Q: The target is the ethanolamine utilization protein EutQ from Alphaproteobacteria: MTSTEKTPPRVARFADLSFAPRFAYPEMCEVTEVAGLADRSELAGGFARFRAAEIPWQVRYDELILVLEGQFSVETPEGVLSAGPRDTIWLPAGTPVTYRAEDALVFYSLQPASWASAEGEA

The starting binder is a nanobody: DVQLVESGGGVVQPGGSLRLSCVASGYISSFAFMGWYRQAPGKEREKVAHIFADGYANYADSAKGRFTISRDESKNTVYLQMNSLRPEDTAAYYCRAVRFATQRGYWGQGTLVTVSS

This is the structural model for those sequences.
């Protein structure tokens, strides 16, 4: 019942989720992962809540972002990607970004779920 | 633990130039970005410029055309070249870096820039 098996199918009830700071800007972004590496999943997904946010990052994974509430923007070298509820944003691995929102809730999905373990020092 | 040490601040006349340096104690390739922020007396800390791991840079509107951020991986250093300085550029300038693996952010102690005649 170990090493190779994925966790069973389940429902993550939004009302039961606990958000925690994720990026180096804890006052601006809290996240809650609903599935990912701990499930032995190839992808990870969860919710992110942004408040008065300006968060620089460089994605090390392919990412889709679905906006659920508010307005959400991603500054990229190609320009600013602006999205409202039900819009999606695609970010390929390697994209330098700045996430911006006054007040937004998004669902994100990314692959590979193991991206962070590949970023260790040599 | 990562340490960031800024240098290059000082007093300069309007229209002058300064080059700020930020030396990191770790490999700068391990950071998602490094950058410069500034805080003038009585004001909130604000972004000046960021440089990302692939070398892409972006700037606050107040810095565009006057300031250039760059990096030298062999010296674990990020620079901010500041030209055409104005009195409103007077501030403490802080280096920031955020690691990929841990997503932890680090701040330097700051270097003071004063632009006055």
């Amino acid at each position: 019942m170990t090493s190779t098996e994925k966790t069973p199918p389940r429902v993550a009830r939004f009302a039961d989720l606990s958000f925690a700071p994720r990026f180096a800007y804890p006052e601006m972004c809290e996240v809650t992962e609903v599935a990912g590496l701990a499930d032995r999943s190839e992808l990870a997904g969860g919710f992110a809540r942004f408040r008065a946010a300006e968060i620089p990052w460089q994605v090390r994974y392919d990412e889709l972002i679905l906006v659920l509430e508010g307005q959400f923007s991603v500054e990229t070298p190609e320009g600013v990607l602006s999205a409202g509820p039900r819009d999606t944003i695609w970010l390929p691995a390697g994209t330098p970004v700045t996430y911006r929102a006054e007040d937004a809730l998004v669902f994100y999905s990314l692959q590979p779920a193991s991206w962070a373990s590949a970023e260790g020092e040599a | 633990d990562v340490q960031l040490v800024e240098s290059g601040g000082g007093v300069v006349q309007p229209g002058g130039s300064l080059r700020l340096s930020c030396v990191a104690s770790g490999y700068i390739s391990s950071f998602a970005f490094m950058g410069w922020y500034r805080q003038a007396p009585g004001k909130e800390r604000e972004k000046v410029a960021h440089i990302f791991a692939d070398g892409y840079a972006n700037y606050a509107d107040s810095a565009k055309g006057r300031f250039t951020i760059s990096r030298d991986e062999s010296k674990n250093t990020v620079y901010l070249q500041m030209n055409s300085l104005r009195p409103e550029d007077t501030a403490a300038y802080y280096c920031r870096a955020v690691r990929f693996a841990t997503q932890r952010g680090y701040w330097g102690q700051g270097t003071l820039v004063t632009v006055s005649s």

Where do they meet?

A: The site centres on the target's strand residues P56, W57, Q58 and P96, flanked by the R22 to Y25 loop and a helix carrying W115 and E119. Numbering runs sequentially along each chain, without an antibody scheme. All structures here are predicted, and every binding outcome is computed from them rather than measured.

Q: In the first round, does R to Y at position 96 give the target a stronger partner?

A: No, an equivalent one is predicted, so the starting design remains the parent sequence. This CDR3 arginine hydrogen-bonds to the backbone of the target's A24 and rests against its Y25. Tyrosine only grazes both, which suggests that the hydrogen bond is dispensable here.

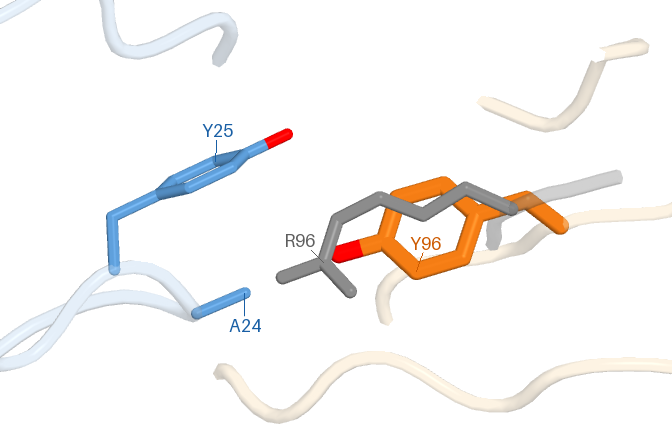
R to Y at position 96 near the target's A24 and Y25, with the old side chain gray, the new one orange and target residues blue. In every panel, a dashed line is a polar contact in that particular model; the text follows the consensus of the predictions, so the two can differ.

Q: If G to N at position 105 were made, would binding suffer?

A: Yes, predicted binding suffers badly. The CDR3 glycine just brushes the target's A24, and with asparagine the binder has no reliable placement. Glycine may supply a backbone shape or a clearance that the loop needs.

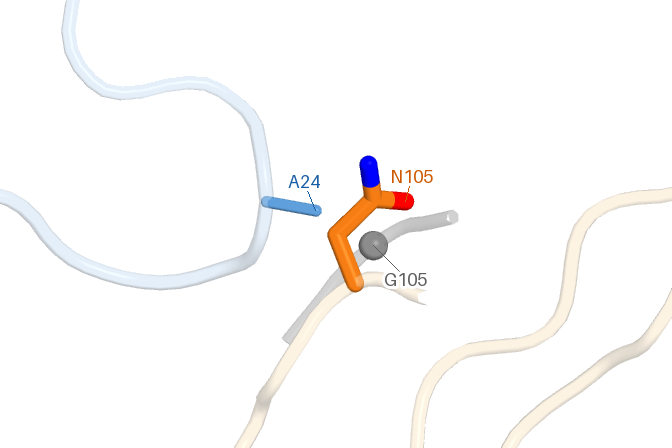
G to N at position 105, with the target's A24.

Q: Before I put F to M at position 100 on the order sheet, does it hurt binding?

A: Yes, severely, according to the prediction. The CDR3 phenylalanine lies against the target's W57, Q58, R60 and E119, whereas the methionine variant yields no trustworthy complex. A flexible chain, though hydrophobic, probably cannot replace a flat ring beside tryptophan and arginine.

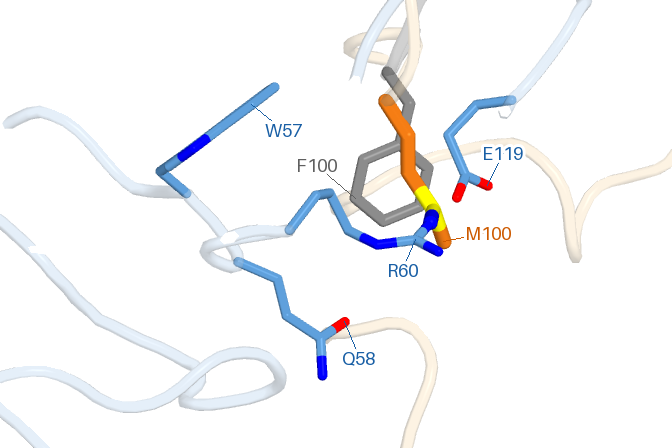
F to M at position 100, with the target's W57, Q58, R60 and E119.

Q: What would you anticipate from A to L at position 32?

A: A steep decline in predicted binding. This CDR1 alanine sits against the target's W57, and leucine leaves the docking uncertain. There may be room for little more than a methyl group.

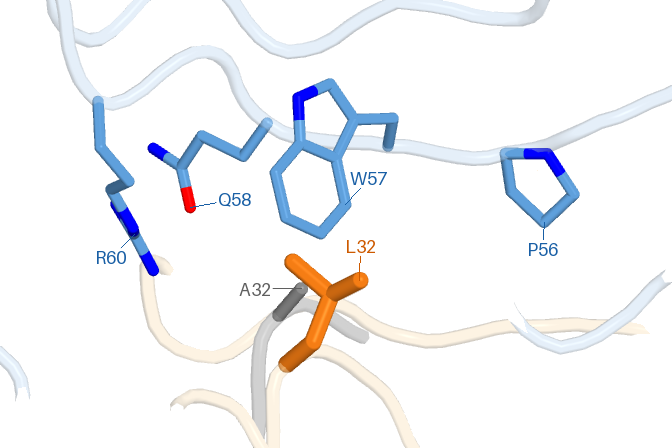
A to L at position 32, with the target's P56, W57, Q58 and R60.

Q: Should N to T at position 58 go into affinity maturation?

A: Yes, it is predicted to boost binding, and it joins the parent sequence. The CDR2 asparagine skims the target's E75 and T98, while threonine makes no consistent contact, so the contacts don't explain the gain. Threonine's liking for strands might steady the binder itself.

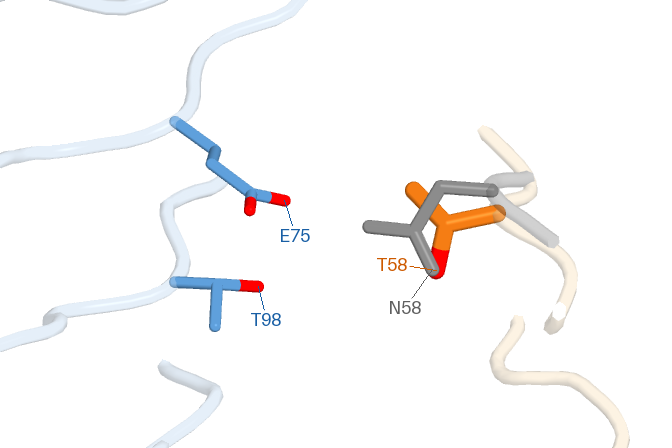
N to T at position 58, with the target's E75 and T98.

Q: Would you tag R to S at position 96 as better, worse or a tie?

A: Worse, by a wide computed margin. In this parent sequence, arginine hydrogen-bonds to the target's Y25 and the backbone of A24; with serine, no convincing arrangement emerges. Since tyrosine is tolerated, side-chain bulk may matter more here than charge.

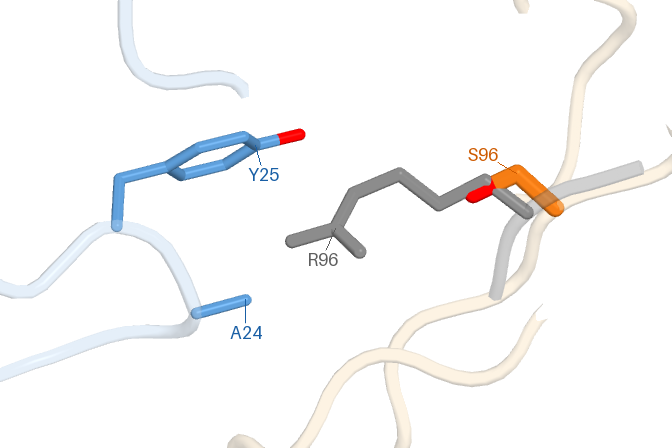
R to S at position 96, with the target's A24 and Y25.

Q: Does F to I at position 100 make a stronger partner than the parent sequence?

A: No, a much weaker one is predicted. Phenylalanine covers the target's W57, Q58 and R60, but the isoleucine variant cannot be placed with confidence. As with methionine, hydrophobicity alone seems insufficient.

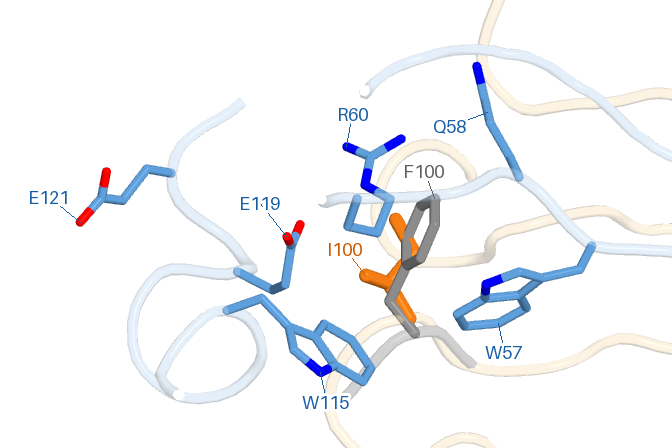
F to I at position 100, with target residues including W57, Q58 and R60.

Q: Would binding suffer with S to K at position 30?

A: No, predicted binding actually improves, and the mutation is carried forward. The CDR1 serine barely reaches the target's E121. Lysine brushes the whole stretch from E119 to A122, and the binder's F100 regains contact with E119. A long, positive side chain plausibly suits this acidic segment, although its contacts are light.

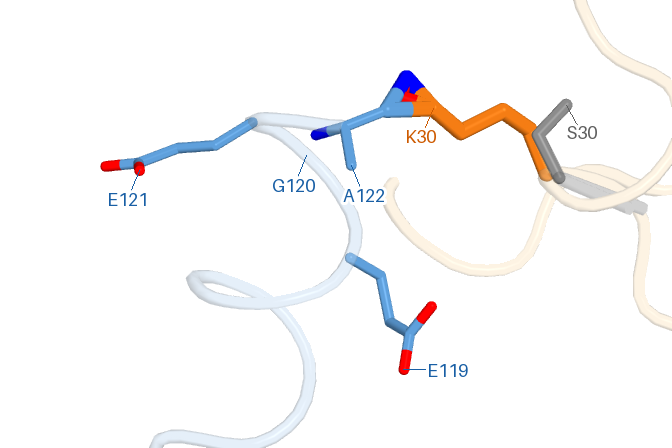
S to K at position 30, with the target's E119, G120, E121 and A122.

Q: On this parent sequence, does G to N at position 105 hurt binding?

A: Yes, the predicted loss is large. Asparagine presses against the target's A24, which glycine hardly touches. Meanwhile, the binder's Q103 loses its backbone-to-backbone hydrogen bond with A24 and bonds to the backbone of the target's F23 instead. The added side chain appears to shift how CDR3 meets this loop.

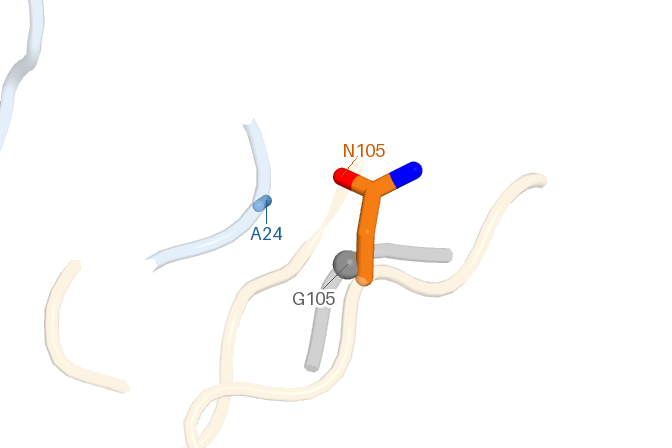
G to N at position 105, beside the target's A24.

Q: What outcome would you expect for A to D at position 32?

A: A sharp decline in modelled binding. Alanine nestles against the target's W57, and aspartate gives no dependable binding position. Like leucine, it may be too big, and burying a charge against tryptophan would add to the cost.

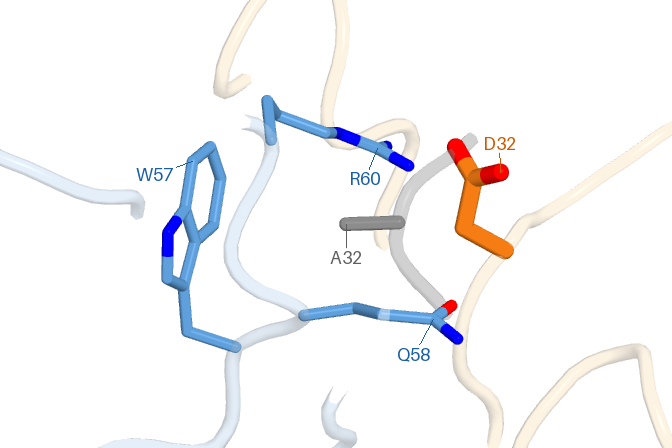
A to D at position 32, with the target's W57, Q58 and R60.

Q: Does Y to K at position 56 belong in affinity maturation?

A: No, it is predicted to undermine binding severely. The CDR2 tyrosine lies against the target's P77 and P96, and with lysine the complex becomes uncertain. Aromatic faces pair well with proline rings, a fit that a flexible, charged chain probably cannot reproduce.

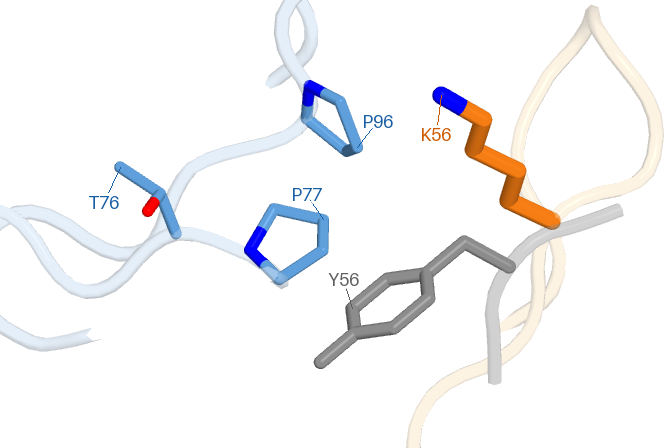
Y to K at position 56, with the target's T76, P77 and P96.

Q: Better, worse or a tie for D to V at position 54?

A: Better in the prediction, so it enters the parent sequence. The CDR2 aspartate only skirts the target's Q58, G94 and P96. Valine settles against Q58 and P96, and its backbone hydrogen-bonds to Q58. Elsewhere, the binder's F33 gains contact with the target's Y25, while F100 loses contact with E119. A small hydrophobic group likely suits the proline surface better than a charge does.

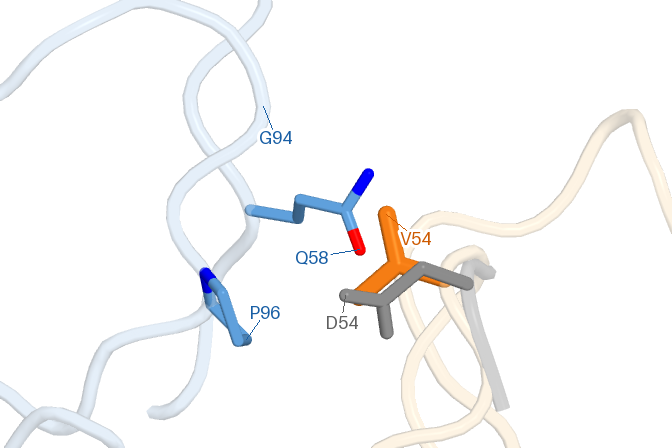
D to V at position 54, with the target's Q58, G94 and P96.

Q: Does the target get a stronger partner from V to Y at position 98?

A: No, a far weaker one is predicted. The CDR3 valine rests on the target's A24. Tyrosine keeps that contact, reaches W57 and hydrogen-bonds to the backbone of F23 and A24, and the binder's F100 again touches E119. However, the target's Y25 loses its packing with the binder's F33 and its hydrogen bonds with Y37 and R96. The larger ring seems to win its contacts at the expense of more valuable ones.

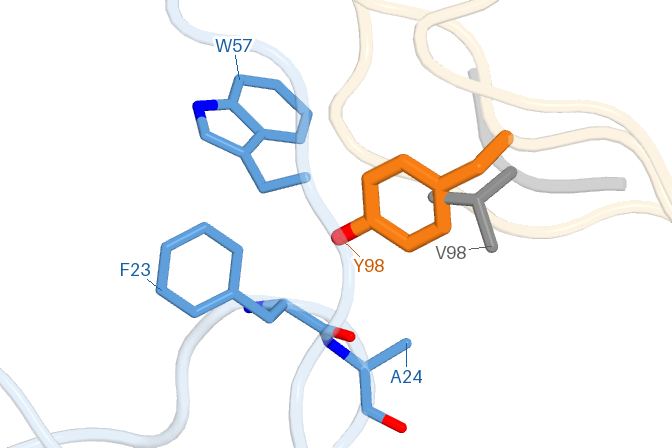
V to Y at position 98, with the target's F23, A24 and W57.

Q: If F to T at position 100 were made, would binding suffer?

A: Yes, predicted binding drops a long way. Threonine still meets the target's W57 and R60 and touches E119, but no longer lies against Q58. Taken with methionine and isoleucine, this points to a need for the broad aromatic ring.

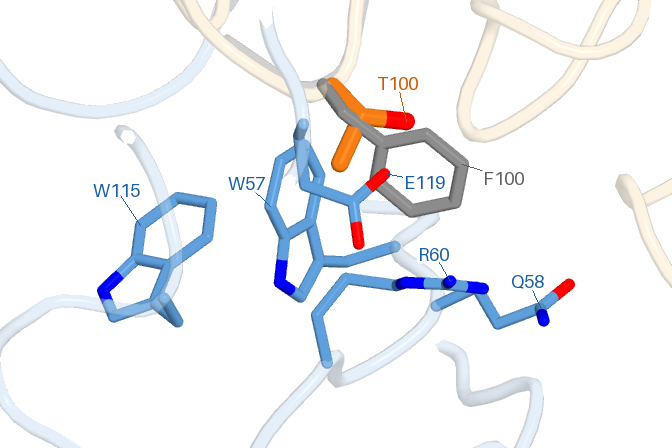
F to T at position 100, with target residues including W57, Q58, R60 and E119.

Q: Before I order R to K at position 104, does it hurt binding?

A: No, it is predicted to be essentially neutral, and the parent sequence keeps arginine. Either side chain makes only glancing contact with the target's A24, so this CDR3 swap preserves the charge and changes little at the interface.

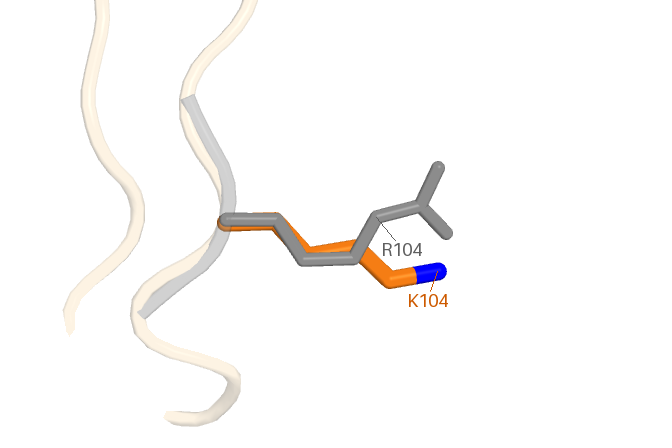
R to K at position 104, with no target residue near enough to be drawn.

Q: What would you anticipate from V to P at position 54?

A: A decline in predicted binding, so valine stays. Proline keeps neither valine's packing against the target's Q58 and P96 nor its backbone hydrogen bond to Q58. The binder's F52 trades the target's V97 for Q58 and F100 picks up E119, while Y37 and R96 lose their hydrogen bonds to the target's Y25. Proline has no backbone NH and restricts the loop's shape, either of which could be responsible.

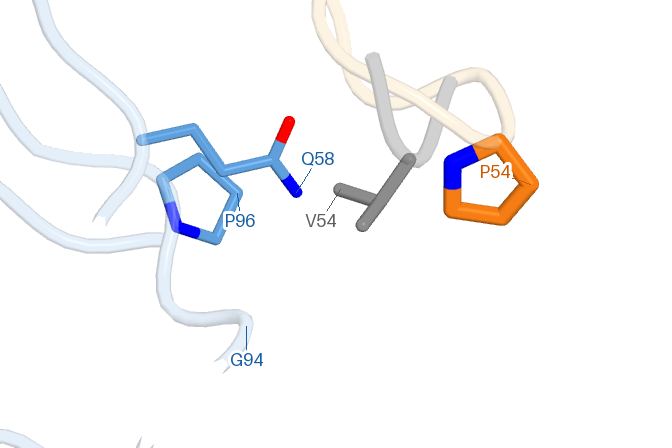
V to P at position 54, with the target's Q58, G94 and P96.

Q: Which design is best overall?

A: The one combining S to K at position 30, D to V at position 54 and N to T at position 58. It is predicted to bind far better than the start, with a confidently modelled interface: DVQLVESGGGVVQPGGSLRLSCVASGYISKFAFMGWYRQAPGKEREKVAHIFAVGYATYADSAKGRFTISRDESKNTVYLQMNSLRPEDTAAYYCRAVRFATQRGYWGQGTLVTVSS

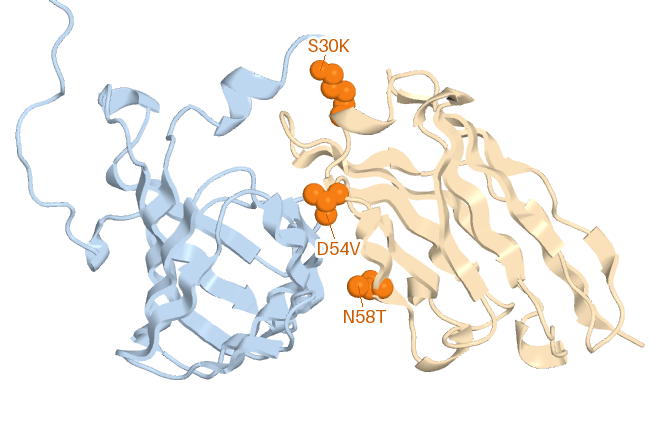
The whole final complex, with the target pale blue, the binder pale orange and the side chains that differ from the start as orange spheres.

Q: What does this target want from a binder?

A: The predictions favor aromatic rings over the target's tryptophan and prolines: the binder's F100 against W57, Q58 and R60, and its Y56 against P77 and P96. The binder's F33, H50 and F52 also cover the target's P56, though no mutation tests them. Next to the rings, compact hydrophobic residues are favored, with the binder's A32 on W57, V54 on Q58 and P96, and V98 on A24.

Around the target's Y25, the predictions favor keeping the hydrogen bonds from the binder's Y37 and R96, although tyrosine at 96 is tolerated in the starting design. Positive charge appears to suit the acidic end of the site: in the final model, the binder's K30 hydrogen-bonds to the backbone of the target's E119, and R99 forms a salt bridge with that glutamate. Threonine is favored at binder position 58 despite making no steady contact.

The changes to avoid in the binder, as far as these predictions go, are removing the ring at 56 or 100, enlarging 32, 98 or the glycine at 105, shrinking 96, and putting proline at 54.